# Shaping an antibody against a DUF2789 protein

The surface this antibody Fv covers is a patch of helices and loops where charged and polar side chains lie among nonpolar ones. It belongs to a DUF2789 domain-containing protein from Pseudomonadota.

Target sequence: MDTSPHNFAALFKQLGLPNSHQEIDAFLAAHRLADGQALADAPFWNAAQAEFLREALEEDSDWAEEVDELACRLSR

Starting design: VH: QVQLVQSGAEVKKPGASVKVSCKASGYTFTDYFINWMRQAPGQGLEWMGWIYPKDGGTTYADKFQGRVTFTLDTSISTAYMELSRLRSDDTAVYYCARSDVELPTFSLGYWGQGTLVTVSS VL: DVVMTQSPLSLPVTLGQPASISCRSSQSLTAAVGISNLHWYLQKPGQSPQLLIYLVSDRYSGVPDRFSGSGSGTDFTLKISRVEAEDVGVYYCMQSFSDLYTFGQGTKLEIK

Predicted complex (target, then binder):
């Protein structure tokens, strides 16, 4: 079981993405969910990223809060 | 099409500073990081750091911290790299490159042509 | 800093034969989702570097399918199935997983 602190930057690290606040901001600026699109279905994830995100929400994982925040930030 | 065009070659004395420019075109300048690398003659690539034009934030590689400064002029879509207290082993070709956020990897898909800086006594 | 170590540093290859370049990192580049932020560049003589492979194994636009990448964790490999004259140059691996990006030392590929 991963006991690392869970925060937004740590989520990006789990997804294999660079995770400084500038790198996160650049990612969020370049990508957006279509209206009604589920986070895990966005075309810019690879299969492993999509599966991680889907499982986090469906299984109420320790990451669910951060994944909900990611969905929110990508909807705006 | 994305282009990064760098300033011309420079010859400097030890102890001086050099400022290399990188003019970007073909994309929204503020949306992408500009990375700086150098390559001494016959040697490999070294990453020097990046600047994020949207907020001016920077990261410098430890080796260059304290001697390098990245700046911007967003009105002309240009990034600058200034290296101070030059030594002969700073002789290198300096490159700018754009991070590729369109790929989810931040790999370096677009490179400038390079700027030779020669430091000689 | 994450140290990237390439081998060999010099790689003479007979035209038409395969080539293999190793890149090892001082710490794992692999995220929990199995993605590794490891990329390969080629610098042909007299040119700026160009991206070949990103995320270990994905070929960049226009890169021939004789180039392939593999690996995970700390060990990564670039392979060229049949070396052509245009493949001459210096190959670099680079990691973008940590806050401070780093390149390997380079592998010079030459036709012998």
């Amino acid at each position: 079981m991963d006991t690392s602190p869970h925060n937004f930057a740590a989520l990006f690290k789990q997804l294999g993405l660079p995770n400084s606040h500038q790198e996160i901001d650049a990612f969020l600026a370049a990508h957006r969910l279509a209206d009604g699109q589920a986070l895990a279905d966005a075309p810019f994830w690879n299969a492993a990223q999509a599966e991680f995100l889907r499982e986090a929400l469906e299984e109420d994982s320790d990451w669910a809060e951060e994944v909900d925040e990611l969905a929110c930030r990508l909807s705006r | 099409q994305v282009q990064l065009v760098q300033s011309g070659a420079e010859v400097k004395k030890p102890g001086a500073s050099v400022k290399v420019s990188c003019k970007a075109s073909g994309y929204t300048f503020t949306d992408y990081f500009i990375n700086w690398m150098r390559q001494a003659p016959g040697q490999g690539l070294e990453w020097m750091g990046w600047i994020y034009p949207k907020d001016g934030g920077t990261t410098y590689a430890d080796k260059f911290q304290g001697r390098v400064t990245f700046t911007l002029d967003t009105s002309i879509s240009t990034a600058y790299m200034e290296l101070s207290r030059l030594r002969s082993d700073d002789t290198a070709v300096y490159y700018c490159a754009r991070s590729d956020v369109e790929l989810p990897t931040f790999s370096l898909g677009y490179w400038g042509q390079g700027t030779l800086v020669t430091v000689s006594s | 800093d994450v140290v990237m170590t390439q081998s060999p540093l010099s790689l003479p290859v007979t035209l038409g034969q395969p080539a293999s370049i190793s890149c090892r990192s001082s710490q794992s580049l692999t995220a929990a989702v199995g993605i590794s932020n490891l990329h390969w560049y080629l610098q042909k003589p007299g040119q700026s570097p160009q991206l070949l492979i990103y995320l270990v194994s994905d070929r960049y636009s226009g890169v021939p399918d004789r180039f392939s990448g593999s690996g995970s964790g700390t060990d990564f490999t670039l392979k060229i199935s049949r070396v052509e004259a245009e493949d001459v140059g210096v190959y670099y691996c680079m990691q973008s997983f940590s806050d401070l990006y780093t390149f390997g030392q380079g592998t010079k590929l030459e036709i012998k």

Numbering is sequential along each chain and follows no antibody scheme. All structures and outcomes here are computed, not measured. Each candidate is built from, and compared with, the best design so far.

## Candidate 1

What follows from heavy-chain Asp55→Asn + Gly57→Met and light-chain Ile35→Met + Phe97→Tyr?

Result: Predicted binding is much weaker. Originally, both heavy-chain residues graze target Gln22, while light-chain Ile35 meets target Asn46 and Gln49, and light-chain Phe97 meets target Lys13. The mutant cannot be placed reliably, leaving the cause unclear.

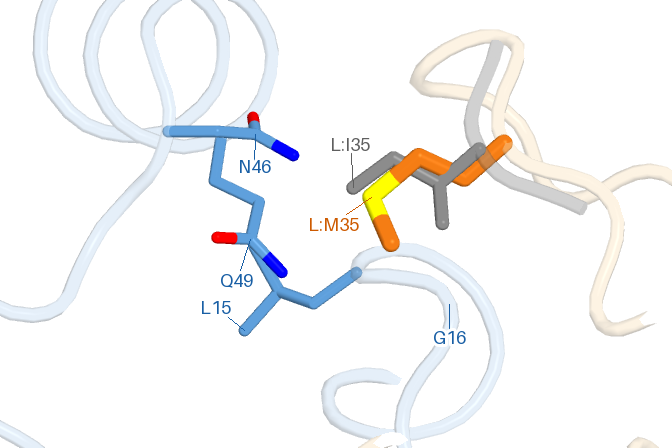
Light-chain Ile35→Met near target Asn46 and Gln49, with the old side chain gray, the new orange and target residues blue. These views use one predicted model apiece and draw its polar contacts as dashes; the description keeps to bonds found in a majority of the models.

## Candidate 2

How do heavy-chain Trp50→Gln + Tyr52→Asn and light-chain Val33→Tyr fare?

Result: They are predicted to destabilize the complex severely. The original aromatics cover the target helix around Gln22, and light-chain Val33 nestles among target Gln14, Leu15, Ala48, Gln49 and Phe52. Lost ring packing or crowding by tyrosine could be responsible, but no dependable structure emerges.

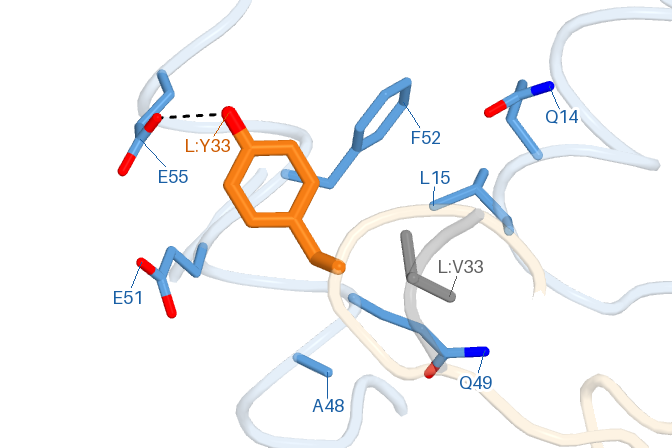
Light-chain Val33→Tyr among target Gln14, Leu15, Ala48 and Phe52.

## Candidate 3

What is the effect of heavy-chain Phe33→Met + Tyr52→Leu + Phe106→Met?

Result: The modelled interaction gets weaker, so the starting design stays. The replaced rings cover target Pro18, Gln22, Glu23, Asp25 and Ala26. The new arrangement is uncertain, though leucine cannot reproduce the tyrosine's hydrogen bond to target Asp25.

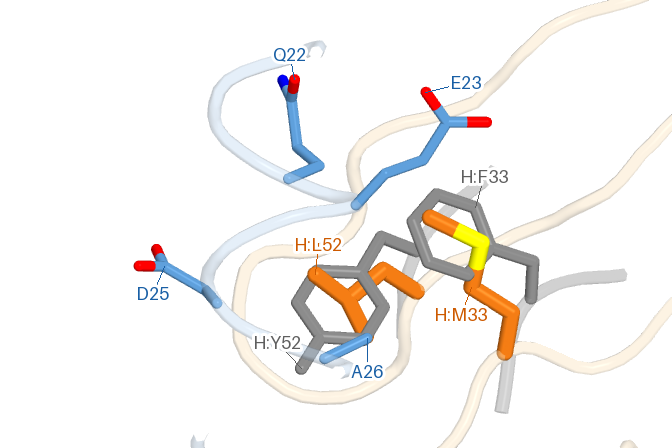
Heavy-chain Tyr52→Leu + Phe33→Met beside target Gln22, Glu23, Asp25 and Ala26.

## Candidate 4

What happens with heavy-chain Phe33→Leu and light-chain Ile35→Leu?

Result: Predicted binding is stronger, and both mutations are kept. Heavy-chain Leu33 only brushes target Gln22 and Glu23, where the ring packed, while light-chain Leu35 still meets target Asn46 and Gln49. Heavy-chain Asp31 now reaches target Ala29 and light-chain Phe97 reaches target Gly16, suggesting that the antibody settles differently.

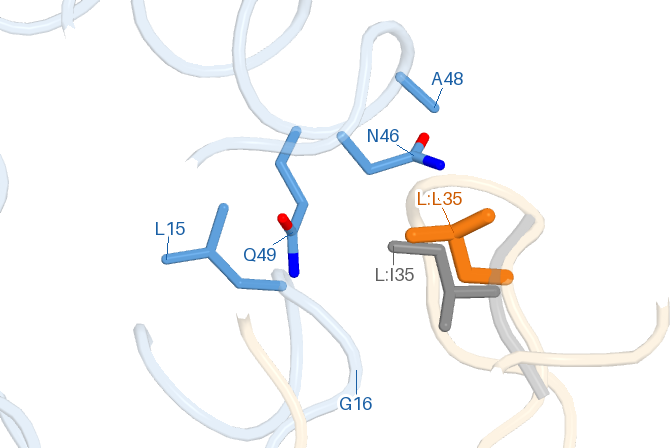
Light-chain Ile35→Leu near target Asn46, Ala48 and Gln49.

## Candidate 5

How does the complex respond to light-chain Ala31→Ser + Ala32→Gly + Tyr101→Arg?

Result: The set is predicted to stabilize it and carries forward. Light-chain Arg101 turns a hydrogen bond with target Glu23 into a salt bridge, Gly32 bonds backbone to backbone with target Gln14, and Ser31 stays peripheral. Charge pairing plausibly outweighs contacts lost at target Gly16 and Phe44, though no mutation is isolated.

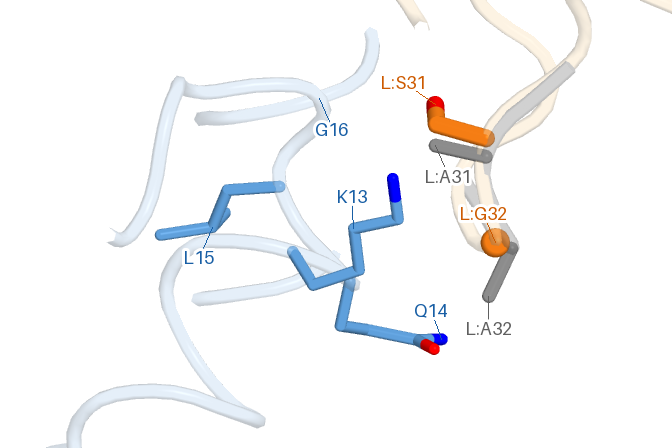
Light-chain Ala31→Ser + Ala32→Gly alongside target Lys13 through Gly16.

## Candidate 6

What comes of heavy-chain Lys54→Asn and light-chain Ser31→Lys + Asp58→Asn + Phe97→Tyr?

Result: The combination is predicted to be damaging. Heavy-chain 54 loses its salt bridge to target Asp25, and light-chain 58 and 97 release target Asn46 and Lys13, respectively. Light-chain Lys31 adds packing and a hydrogen bond to the backbone of target Leu17, apparently too little to compensate.

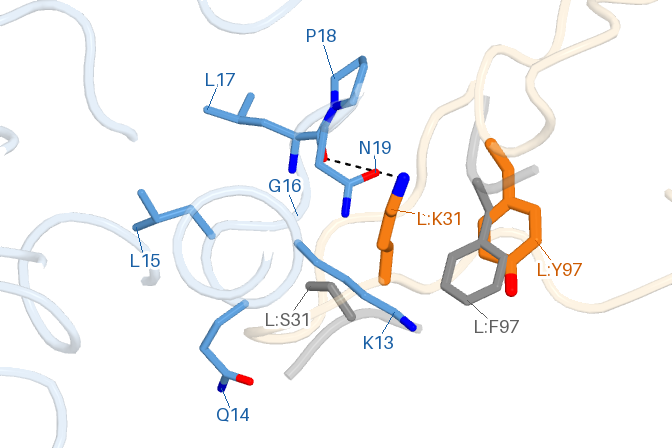
Light-chain Ser31→Lys + Phe97→Tyr near target Lys13, Gly16 and Leu17.

## Candidate 7

What do heavy-chain Gly109→Ala and light-chain Gly32→Ala do?

Result: Predicted binding is about unchanged, and neither is kept. Heavy-chain 109 has no lasting target contact either way. Light-chain Ala32 rests against target Gln14 instead of bonding to its backbone, suggesting that this bond is dispensable.

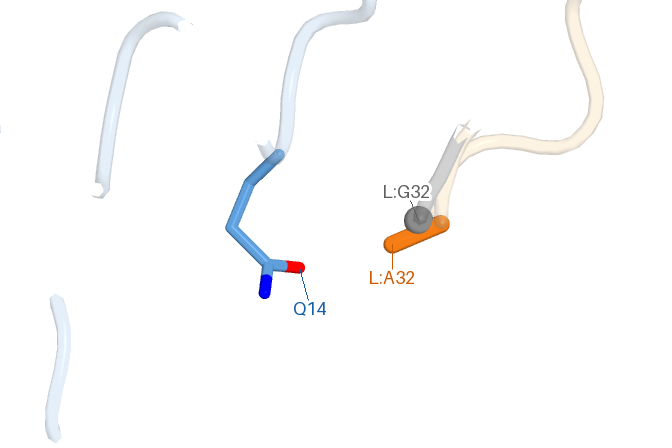
Light-chain Gly32→Ala beside target Gln14.

## Candidate 8

Where do heavy-chain Tyr52→Asn and light-chain Leu35→Asp lead?

Result: The modelled interaction gets far weaker, with no trustworthy placement. Asparagine probably cannot replace the ring's coverage of target Gln22, Asp25 and Ala26. Aspartate may bury a charge where leucine lay against target Asn46, Ala48 and Gln49.

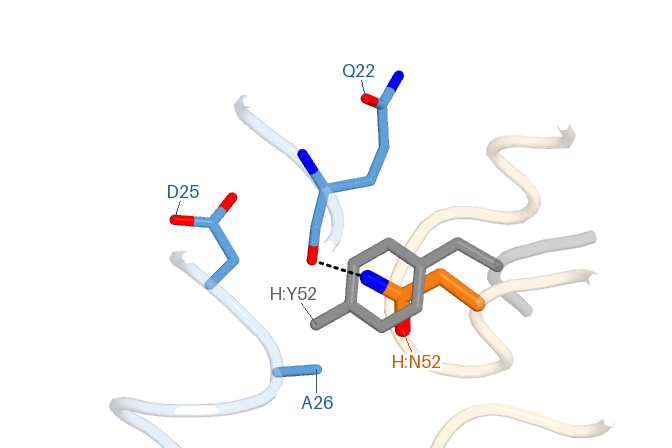
Heavy-chain Tyr52→Asn near target Gln22, Asp25 and Ala26.

## Candidate 9

How do light-chain Leu29→Val + Val56→Ala + Ser96→Thr + Ser98→Asp compare?

Result: They are predicted to be advantageous and enter the best design so far. None contacts the target consistently, before or after. Light-chain Asn37 regains a hydrogen bond to the backbone of target Gly16, while contacts at target Gln14, Ala29 and Ala30 disappear. These shifts do not clearly explain the gain.

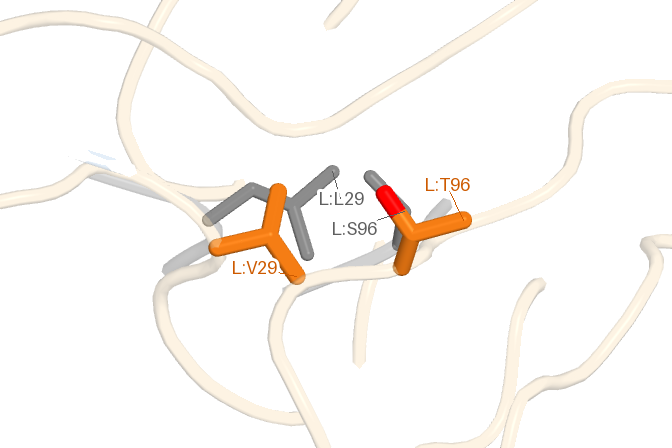
Light-chain Ser96→Thr + Leu29→Val, with no target residue close enough to draw.

## Candidate 10

What changes with heavy-chain Val101→Ile + Phe106→Val and light-chain Phe97→His?

Result: The mutations are predicted to be tolerated, without a gain, and are left behind. Heavy-chain Ile101 loses packing at target Ala30, and heavy-chain Val106 keeps target Pro18 but not Glu23. Light-chain His97 retains the backbone hydrogen bond to target Lys13. These positions seem to allow some variety.

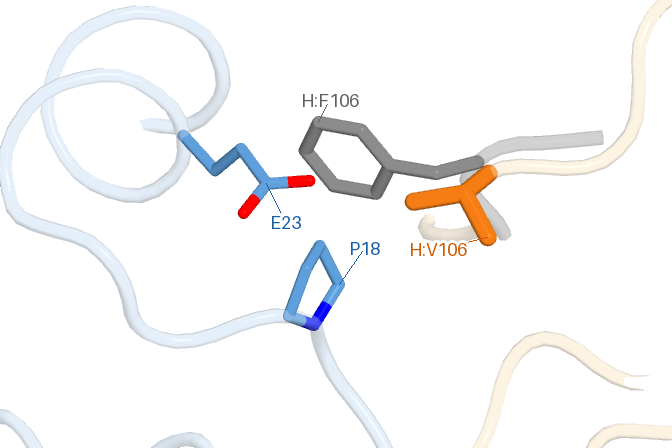
Heavy-chain Phe106→Val beside target Pro18 and Glu23.

## Candidate 11

What is the outcome of heavy-chain Pro104→Gly + Gly109→Asp and light-chain Asp99→Glu?

Result: The modelled interaction gets stronger, and all three are kept. Heavy-chain 104 shifts its faint contacts toward target Pro18 and Phe27, while neither new acidic residue engages the target steadily. Glycine may let the CDR-H3 loop relax, but the contacts offer no clear explanation.

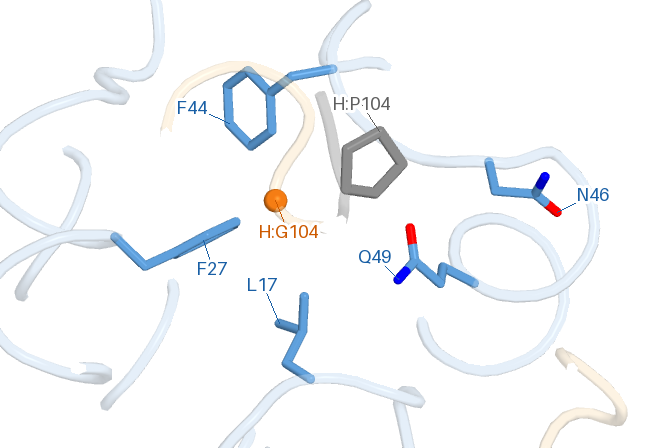
Heavy-chain Pro104→Gly near target Leu17, Phe27 and Phe44.

## Candidate 12

How do the reversions heavy-chain Leu33→Phe and light-chain Ser31→Ala + Leu35→Ile fare?

Result: Predicted binding is weaker. The phenylalanine adds packing at target Gln22 and Ala26, and the isoleucine at target Gly16. However, heavy-chain Trp50 loses target Ser20 and Glu23, and heavy-chain Tyr52 loses packing at target Asp25. Local gains may come at the neighbours' expense.

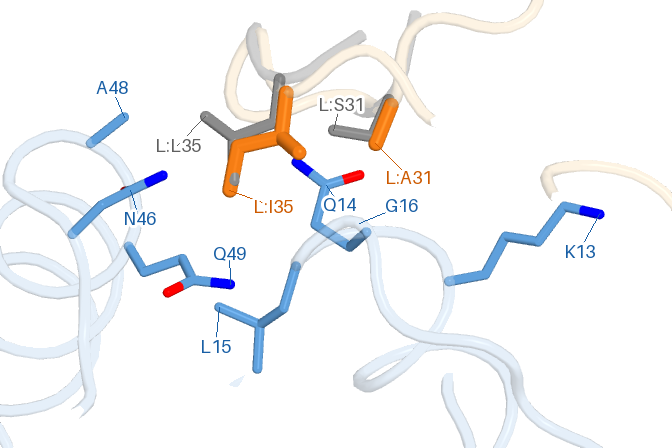
Light-chain Leu35→Ile + Ser31→Ala near target Lys13, Gly16, Asn46 and Gln49.

## Candidate 13

What follows from heavy-chain Phe106→His and light-chain Ser31→Glu + Leu35→Asp?

Result: They are predicted to be highly damaging, and the complex cannot be modelled reliably. Previously, heavy-chain Phe106 covers target Pro18, Glu23 and Ala26, and light-chain Leu35 covers target Asn46 and Gln49. Polar replacements probably pay more to shed water at these sites.

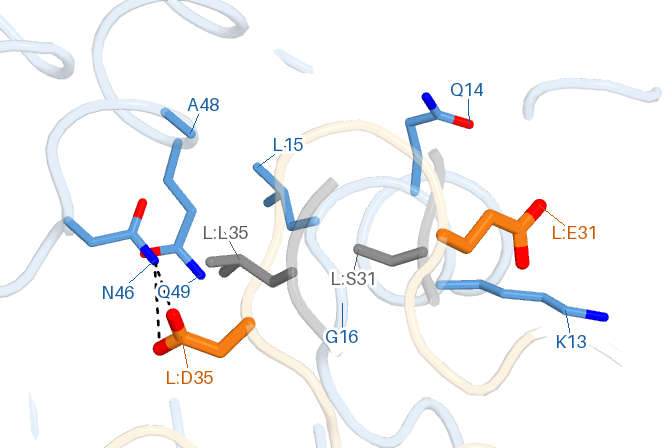
Light-chain Leu35→Asp + Ser31→Glu near target Lys13, Asn46 and Gln49.

## Candidate 14

What happens with light-chain Ser31→Ile + Leu35→Ile?

Result: The pair is predicted to destabilize the complex. Light-chain Ile31 gains packing against target Lys13 and Gly16, but light-chain Ile35 leaves target Asn46 and Gln49 for Gly16. Heavy-chain Trp50 again loses target Ser20 and Glu23, hinting at a shift across the interface.

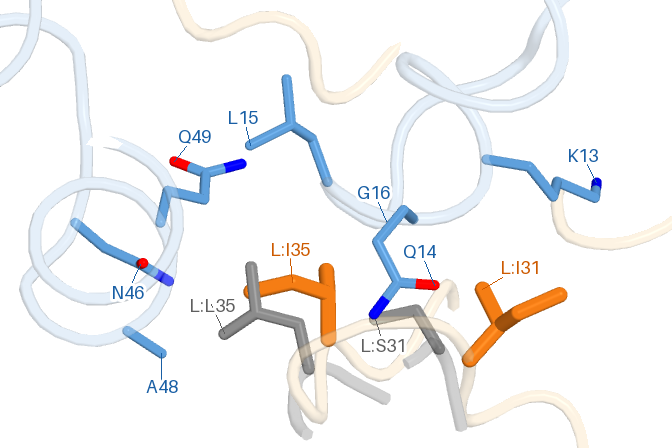
Light-chain Leu35→Ile + Ser31→Ile near target Lys13, Gly16, Asn46 and Gln49.

## Candidate 15

What is the effect of heavy-chain Gly104→Pro and light-chain Leu35→Ile + Arg101→Tyr?

Result: The modelled interaction gets weaker. The proline lies against target Leu17, Phe27 and His31, and the isoleucine adds target Gly16. Yet light-chain 101 trades its salt bridge to target Glu23 for a hydrogen bond, and heavy-chain Lys54 loses its bridge to target Asp25. Lost charge pairing may outweigh the extra packing.

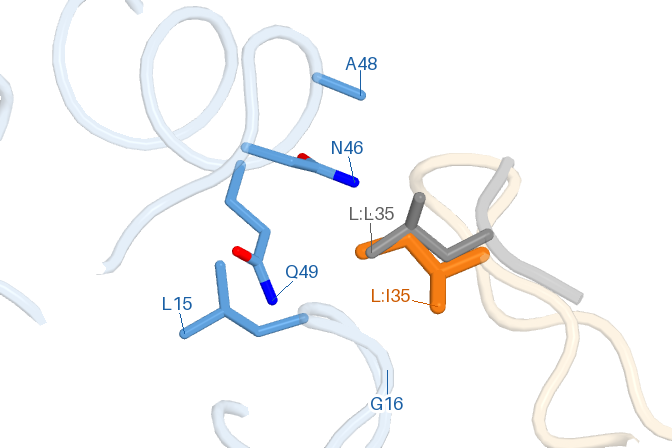
Light-chain Leu35→Ile beside target Gly16, Asn46 and Gln49.

## What this target wants

Candidate 11 is the overall best, combining its mutations with those of candidates 4, 5 and 9. Its predicted binding is far stronger than that of the starting design.

Final design: VH: QVQLVQSGAEVKKPGASVKVSCKASGYTFTDYLINWMRQAPGQGLEWMGWIYPKDGGTTYADKFQGRVTFTLDTSISTAYMELSRLRSDDTAVYYCARSDVELGTFSLDYWGQGTLVTVSS VL: DVVMTQSPLSLPVTLGQPASISCRSSQSVTSGVGLSNLHWYLQKPGQSPQLLIYLASDRYSGVPDRFSGSGSGTDFTLKISRVEAEDVGVYYCMQTFDELRTFGQGTKLEIK

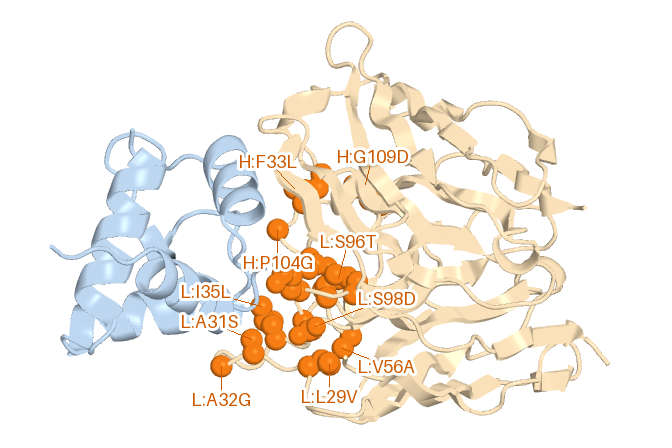
The whole final complex, with the target pale blue, the binder pale orange and side chains that differ from the start as orange spheres.

The predictions favor positive charges facing the target's acidic helix: light-chain Arg101 at target Glu23 and heavy-chain Lys54 at target Asp25. They also favor aromatic heavy-chain Trp50 and Tyr52 around target Gln22, with leucine at heavy-chain 33.

On the light chain, the favored designs fit compact Val33 against target Leu15 and Phe52, lay Leu35 across target Asn46 and Gln49, and keep a small serine at 31. Heavy-chain 106 and light-chain 97 contact target Pro18 and Lys13, respectively, with some latitude in side chain.

The predictions discourage removing the heavy-chain rings at 50 and 52, giving up the salt bridges, or putting aspartate or isoleucine at light-chain 35. Because the mutations come in groups, each of these preferences is an inference.